# Mutating a minibinder against a Gemmatimonadota restriction endonuclease domain

A leucine on a target helix sat in the middle of this binding site, within reach of a strand and both helices of an 81-residue minibinder. The target was a restriction endonuclease domain-containing protein from unclassified Gemmatimonadota. All structures and binding effects described here were computed, and none was measured.

Target sequence: MSYVLKLRDVIVGRSDLAQRDADRRTAHGAFRPGLGWELVEPIFALLPVGDVDASDEQRSRYRRARDTLALVLYAPNGALVETSRIDITPDAASSTGLTLDVGIVDETFWRR

Starting binder: RKKLFLVFKFSKKTMYEMKPYLKKFFSDDDDSDDDFDDEESLVKAFVKLIIKIFPNLGLSFKEVVLDPNGKTFTFYFELLD

A model of the two together, with the target as the first chain:
């Protein structure tokens, strides 16, 4: 059962978003790249990997570029999931080497 | 203030697989007469695609090179801040 991240009609990738934190209203999971990943990957690479300190300018530039993408998250049933933040980062612990990390403001997602 | 480059890498396979989506990204432009028949036209279409997807970043195309493996194009853009 996969959540689907899209840029317009192109699938950027998928994740199960299996790790959820309702208190912080965040979810993350292994990210499986799709056809559109190569198109957006340079944006997510604007922020340094790991524990490297990023300047305030680098962080601001990253956030502006990321937010310009207007990526849309879809639930397994095809419904749009309202998000506040979408990050895709390298993660050696992930089975794919990447993690999708999302802030989710959609109350339907959090309700049982 | 530092200059920043965005570097996009696409395999030839990925670029050809994306051909059906190129018309959707350009649907309201008058460039619909491109059919992307050859590699050079497809490379040019990807430059236009990247600029159109990120209109608020002020991208300026700099160059495209075929990687030494002969299978991957690397596109260099400068962010105009």
């Amino acid at each position: 059962m996969s959540y689907v991240l899209k840029l317009r009609d192109v699938i950027v990738g998928r994740s199960d978003l299996a790790q959820r934190d309702a208190d912080r209203r965040t979810a993350h999971g292994a990210f499986r790249p799709g056809l559109g990943w190569e198109l957006v990957e340079p944006i997510f690479a604007l922020l340094p990997v790991g524990d490297v300190d990023a300047s305030d300018e680098q962080r601001s530039r990253y956030r502006r570029a990321r937010d310009t993408l207007a990526l849309v998250l879809y639930a397994p049933n095809g419904a749009l999931v309202e998000t506040s933040r979408i990050d895709i980062t390298p993660d050696a612990a992930s089975s794919t080497g990447l993690t999708l990390d999302v802030g989710i403001v959609d109350e339907t997602f959090w309700r049982r | 203030r530092k200059k920043l480059f965005l570097v996009f890498k696409f395999s030839k396979k990925t670029m050809y697989e994306m051909k059906p989506y190129l018309k959707k990204f350009f649907s309201d432009d008058d460039d619909s007469d491109d059919d992307f028949d050859d590699e050079e036209s497809l490379v040019k279409a990807f430059v236009k695609l990247i600029i159109k997807i990120f209109p608020n970043l002020g991208l300026s195309f700099k160059e495209v090179v075929l990687d030494p493996n002969g299978k991957t194009f690397t596109f260099y853009f400068e962010l105009l801040d």

That leucine, target L39, lay in a largely nonpolar helical surface with L35, P42, I43 and L46, edged by E38. The target's L7, R8, D9 and V10 formed one flank, and its helical residues from R61 to L69 another.

The binder laid L4, L6, F8 and F10 of its first strand along this surface. Its first helix reached target V10 and L35, its second helix met target L7 and L39, and the following loop extended toward target T68. Each mutant was built on and compared with the best design so far, called the template.

## F25Q, L57M and D81L

Binder F25, in the first helix, rested against target R8 and V10. Of the two loop residues, L57 touched target A65 and D81 had no lasting partner. The mutations were predicted to impair binding. M57 added target I43 and T68, and L81 reached target R61, but Q25 made only glancing contacts and binder T14 lost its hydrogen bond to target E38. Those losses may have outweighed the added packing.

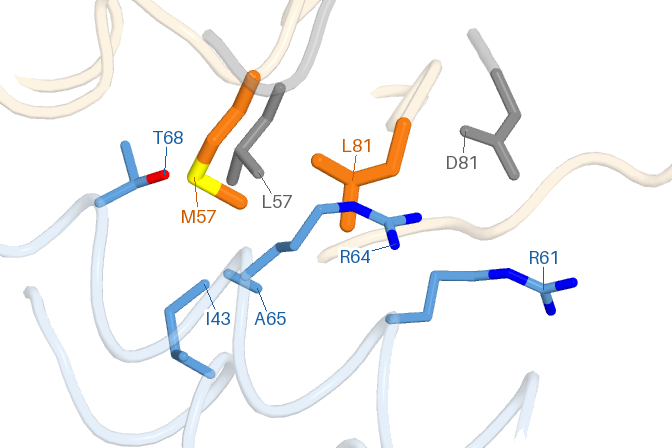
L57M and D81L near target I43, R61 and T68, with old side chains in gray, new ones in orange and target residues in blue. In every panel, a dashed line is a polar contact in that particular model; the text goes by what most predictions agree on, which may be fewer bonds.

## V7L, K9R and E17M

Binder V7 and K9 on the first strand and E17 on the first helix only grazed target P42, E38 and L35, respectively. Predicted binding was essentially unchanged. M17 settled against target L35 while binder L6 lost target I43, and the two conservative strand mutations stayed peripheral.

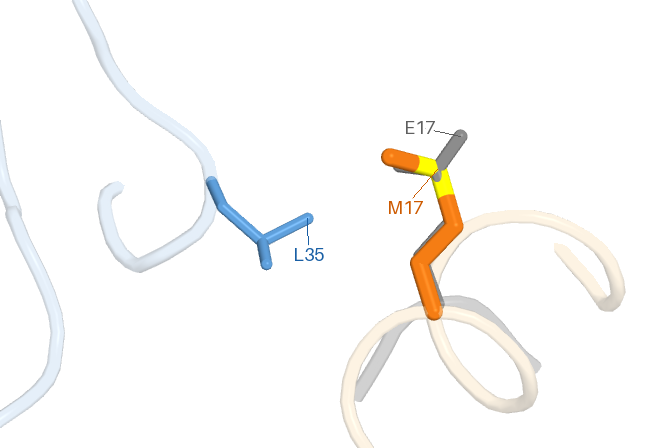
E17M beside target L35.

## F25D

Aspartate replaced the binder ring that lay against target R8 and V10. The mutation was computed to be neutral. D25 formed hydrogen bonds involving backbone atoms with target R8 and D9, and binder F26 took over the packing. These gains may have offset losing the ring and placing a negative charge near target D9.

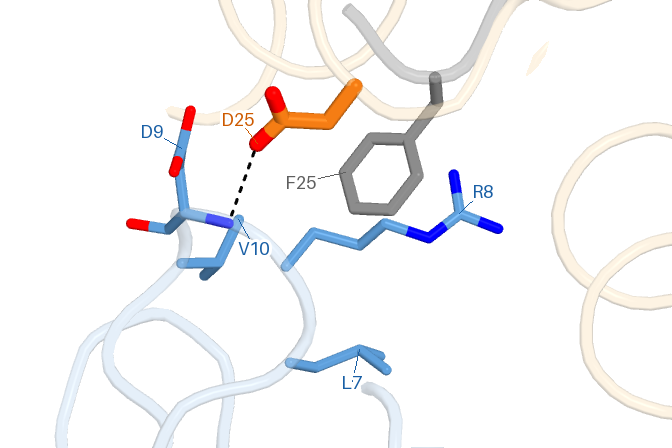
F25D among target L7, R8, D9 and V10.

## Y21V, L49H and N56M

Binder Y21 spanned target V10 and L35 from the first helix, L49 met target L39 from the second, and loop residue N56 touched target T68. This combination was predicted to destabilize the complex. M56 kept its partner, but V21 lost target L35 and H49 had no stable contact. Thinner nonpolar cover over the two target leucines was a plausible cause.

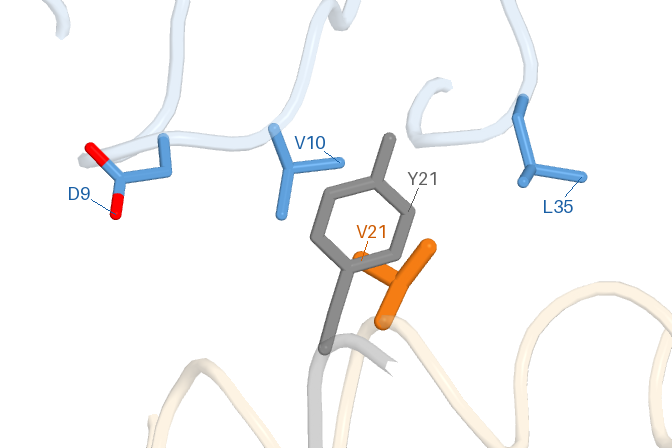
Y21V with target D9, V10 and L35.

## F10A, N56D and L79K

Binder F10 lay over target E38 and L39, N56 touched target T68, and L79 on the third strand brushed target R61. The mutations were computed to be strongly unfavorable. No reliable binding pose emerged, so new contacts could not be read. Removing a central ring may have hurt, as may either new charge.

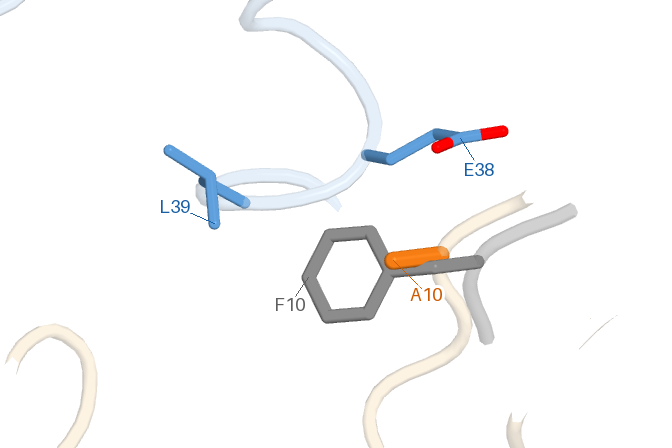
F10A beside target E38 and L39.

## L4V, F25Y and P55G

Binder L4 contacted target L46 and R61, F25 met target R8 and V10, and loop residue P55 had no persistent contact. Binding was predicted to be severely impaired. The binder could not be placed with confidence, leaving no contacts to explain the result.

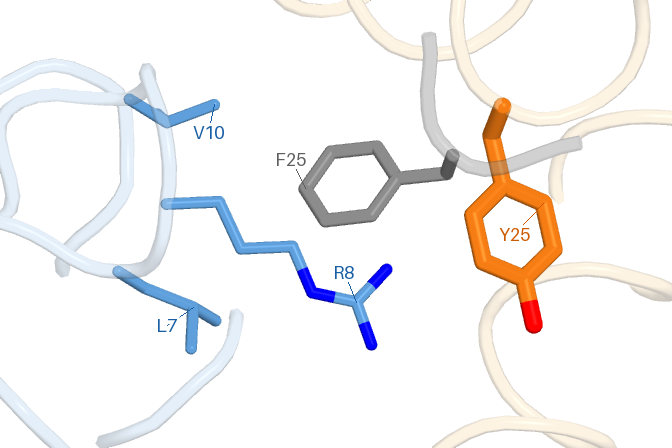
F25Y near target L7, R8 and V10, with the mutant laid onto the template's pose.

## R1Y, V7I and E17D

The binder's terminal R1 skimmed target E57, as V7 did target P42 and E17 did target L35. The computed effect was negligible. D17 lay more closely against target L35, I7 stayed marginal and Y1 found no partner. The starting design remained the template.

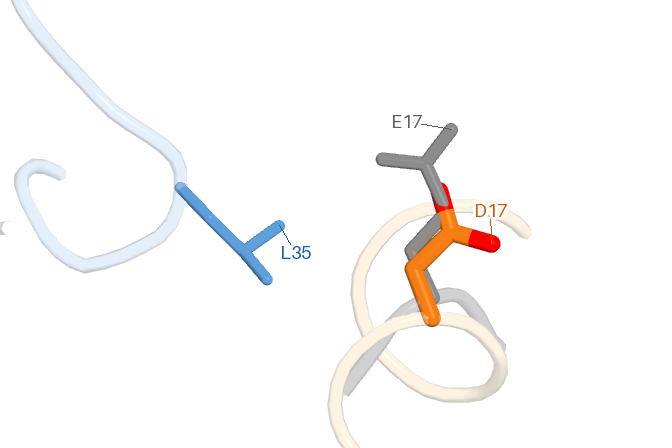
E17D next to target L35.

## L4V

Binder L4, against target L46 and R61, was now shortened on its own. The mutation was predicted to stabilize the complex, and this mutant became the template. V4 kept target R61, while binder L79 took up the contact with target L46. Valine's preference for strands may have helped, along with the room it left for a neighbor.

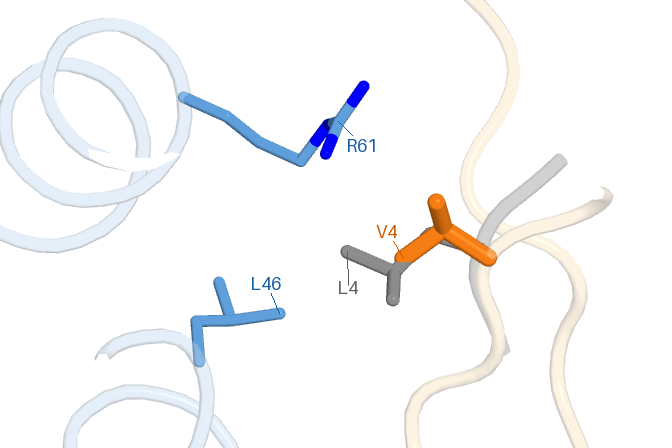
L4V with target L46 and R61.

## F25Y

In the new template, binder F25 leaned on target R8. Adding a hydroxyl left predicted binding about the same, and Y25 kept that contact. The mutation was not retained, but it was informative: this mutant differed from the L4V, F25Y and P55G mutant only in keeping P55. That implicated glycine in the earlier loss, perhaps because it loosened the binder loop.

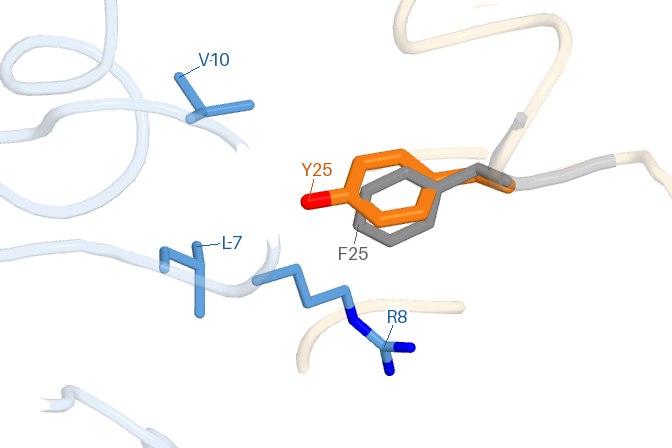
F25Y beside target L7, R8 and V10.

## S11K, L49V and I53E

Binder S11 on the first strand grazed target E38. In the second helix, L49 touched target L39, and I53 touched target L7 and L39. Together the mutations were computed to be neutral. K11 formed a salt bridge with target E38 and E53 another with target R8, but binder positions 18 and 53 both lost target L39. The charge pairs may merely have compensated for lost nonpolar packing.

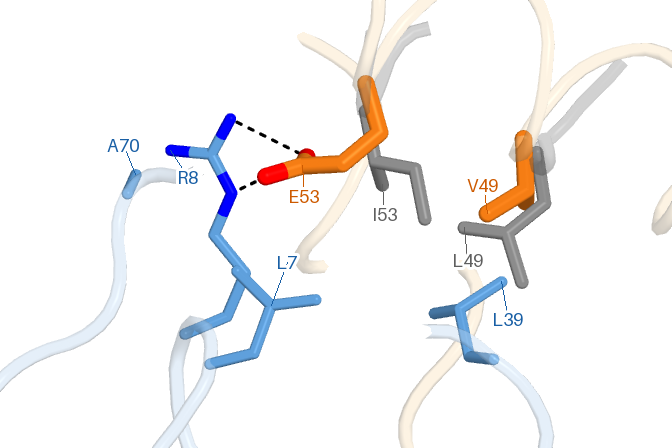
I53E and L49V near target L7, R8 and L39.

## V4Y, F10Y and Y21H

Binder V4 touched target R61, F10 covered target E38 and L39, and Y21 reached target D9, V10 and L35. The set was predicted to destabilize the complex greatly. Y4 hydrogen-bonded to target E57 and Y10 to the backbone of target L39, yet H21 kept only target V10, and binder L6 and F8 lost central contacts. The tyrosines may have shifted the strand at a cost their hydrogen bonds could not repay.

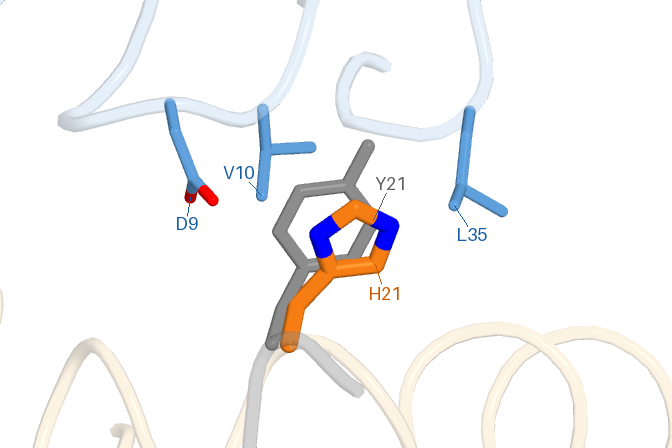
Y21H facing target D9, V10 and L35.

## F10Y, N56L and L79F

Binder F10, over target E38 and L39, was mutated along with N56, which brushed target T68, and L79, which lay against target L46 and R61. A large impairment of binding was predicted, and no dependable pose was found. F10Y was a suspect because the previous mutant shared it, though a bulkier residue at 79 could also have interfered.

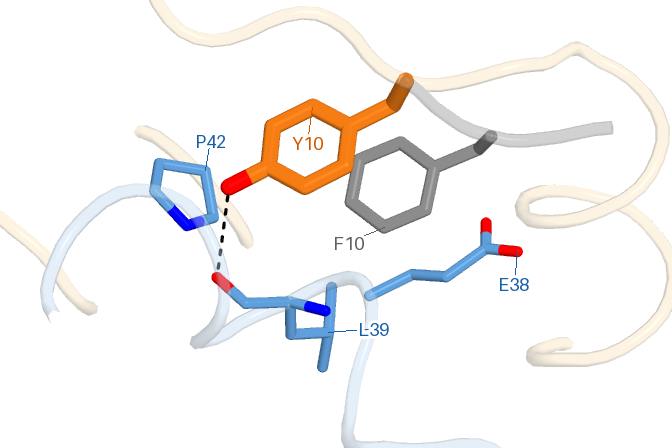
F10Y with target E38, L39 and P42.

## L6A, F10V and L79M

Binder L6 nestled among target P42, I43 and L46, F10 covered target E38 and L39, and L79 met target L46 and R61. These mutations were computed to be highly unfavorable. A6 lost steady contact, V10 only skimmed target E38, and M79 kept just target R61. The shortened first-strand side chains probably left much of the nonpolar surface uncovered.

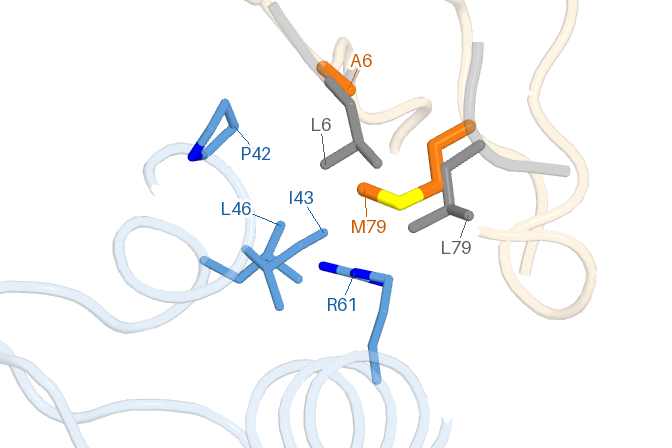
L79M and L6A near target P42, I43, L46 and R61.

## F8W, M18F and Y21I

Binder F8 touched target L39 and P42. On the first helix, M18 contacted target V10, L35 and L39, and Y21 contacted target D9, V10 and L35. The trio was predicted to improve binding and was carried forward. W8 added a hydrogen bond to the backbone of target L39, F18 covered target L35 and L39, and I21 met target V10 and L35. Either the new bond or a better nonpolar fit could have accounted for the gain.

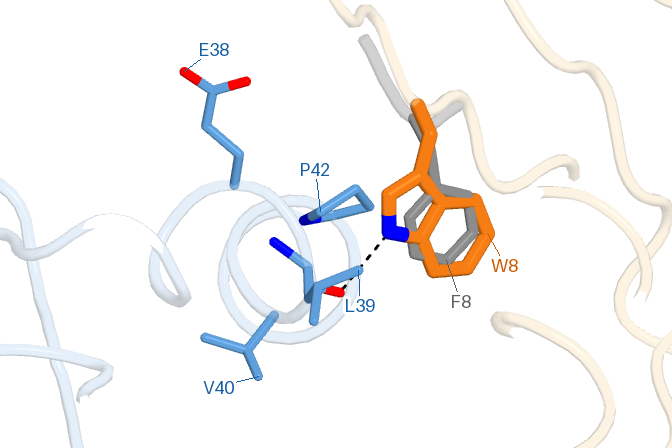
F8W beside target E38, L39, V40 and P42.

## W8F

This reversion removed the binder indole that contacted target L39 and P42. It was predicted to neither stabilize nor destabilize the complex appreciably, so W8 stayed. F8 kept both partners without the hydrogen bond, suggesting that the preceding gain came mainly from M18F, Y21I or both.

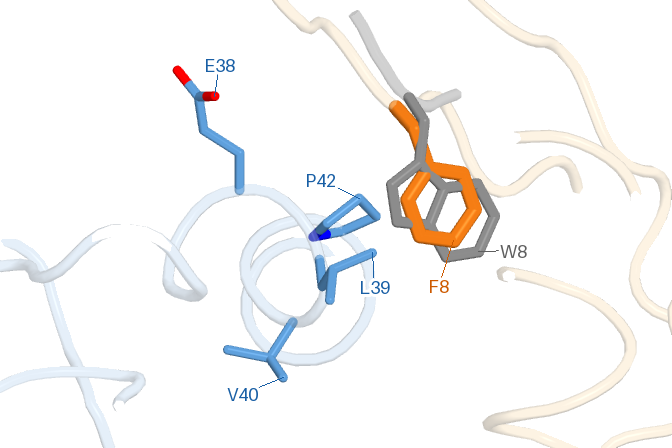
W8F with target E38, L39, V40 and P42.

## W8F, F10I and T14I

The same reversion was combined with mutations of binder F10, over target E38 and L39, and first-helix T14, then only lightly touching target L35 and E38. The result was computed to be unfavorable. I14 gained packing against target L35, but I10 scarcely reached the old ring's partners. Since W8F alone was neutral, suspicion fell on the other two, especially F10I: every mutant lacking F10 had fared worse.

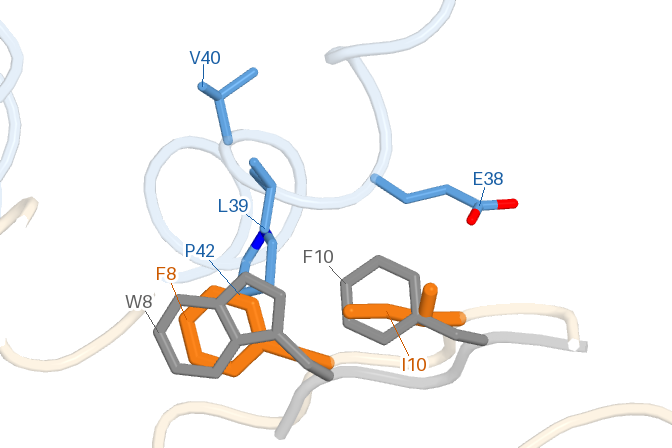
W8F and F10I near target E38, L39 and P42.

## E17R, F25Y and L49F

Binder E17 lay against target L35, F25 met target R8 and V10, and L49 now only grazed target L39. The mutations were predicted to stabilize the complex, and all three entered the template. F49 packed against target L39, R17 kept target L35 and Y25 kept target R8. Binder W8 and L57 also reached target I43, and T14 hydrogen-bonded to target E38. The larger ring at 49 may have filled a gap, although no mutant isolated it.

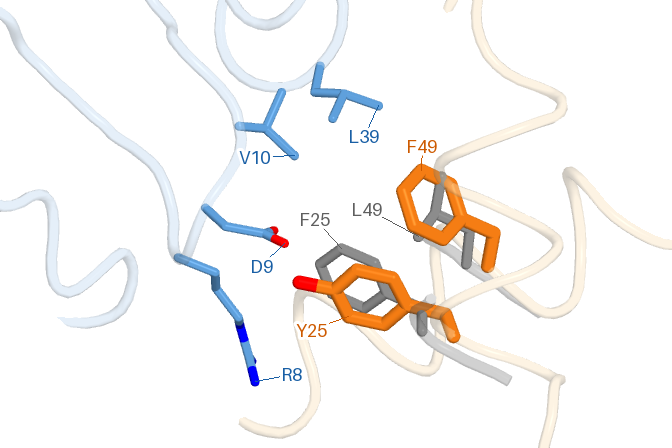
F25Y and L49F with target R8, D9, V10 and L39.

## F18H, K24M and I53V

Binder F18 covered target L35 and L39, and K24 on the same helix formed a salt bridge with target D9. Binder I53 touched target L7 and made a backbone hydrogen bond to target R8. The mutations were predicted to impair binding sharply. H18 lost target L39, M24 had no stable partner, and V53 kept only target L7. Central packing and polar contacts on the flank disappeared together, so either loss could have been responsible.

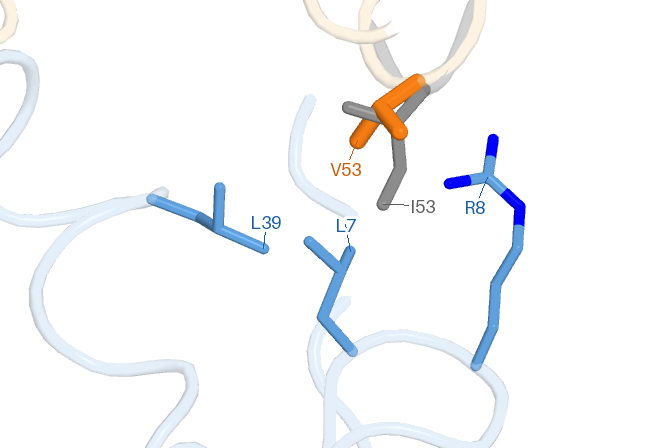
I53V near target L7, R8 and L39.

## E39D

Binder E39, on the second helix, had no lasting contact with the target. Shortening it was computed to make little difference, and the template was kept. D39 also stayed out of the interface, and a new hydrogen bond between binder Y25 and target D9 brought no evident benefit.

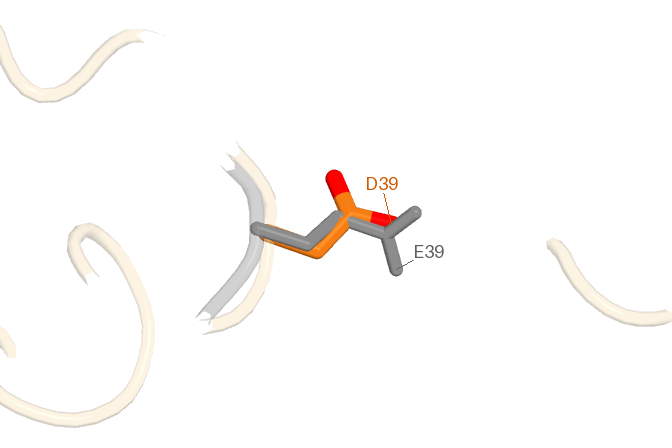
E39D on the binder, with no target residue close enough to be drawn.

## The resulting design and the target's preferences

The best design carried L4V, F8W, E17R, M18F, Y21I, F25Y and L49F. Together they were predicted to improve binding greatly over the start, and the interface was modelled with confidence.

Final binder: RKKVFLVWKFSKKTMYRFKPILKKYFSDDDDSDDDFDDEESLVKAFVKFIIKIFPNLGLSFKEVVLDPNGKTFTFYFELLD

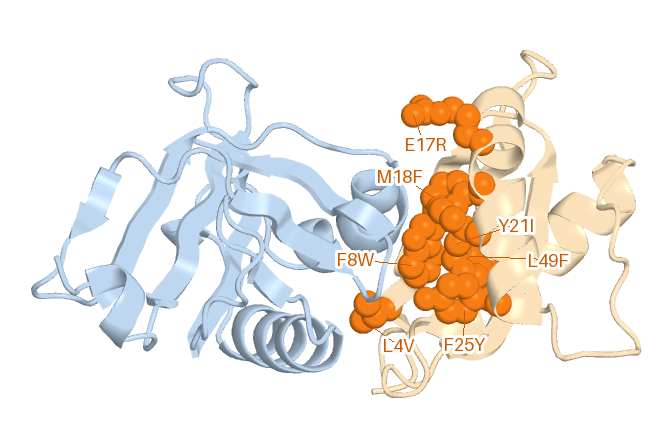
The whole final complex, with the target in pale blue, the binder in pale orange and side chains that differ from the start as orange spheres.

The predictions favored surrounding target L39 with aromatic side chains, supplied by binder W8, F10, F18, F49 and F54. Position 8 accepted phenylalanine or tryptophan. Position 10 appeared to need phenylalanine, although its replacements always came with other mutations. Farther along the site, the preferred arrangement had a compact valine at binder position 4, with leucines at 6 and 79 covering target L46.

On the flank, the favored design placed nonpolar I21 and I53 against target V10 and L7. Its polar contacts paired binder T14 with target E38, K24 with target D9, and D81 with target R64. Binder positions 17 and 25 tolerated several kinds of side chain.

The predictions argued against shrinking binder L6 or F10, putting histidine at 18, 21 or 49, and replacing P55 with glycine, though most of that evidence came from combined mutations. Extra hydrogen bonds and salt bridges gave no predicted gain when nonpolar packing around target L39 was lost in exchange.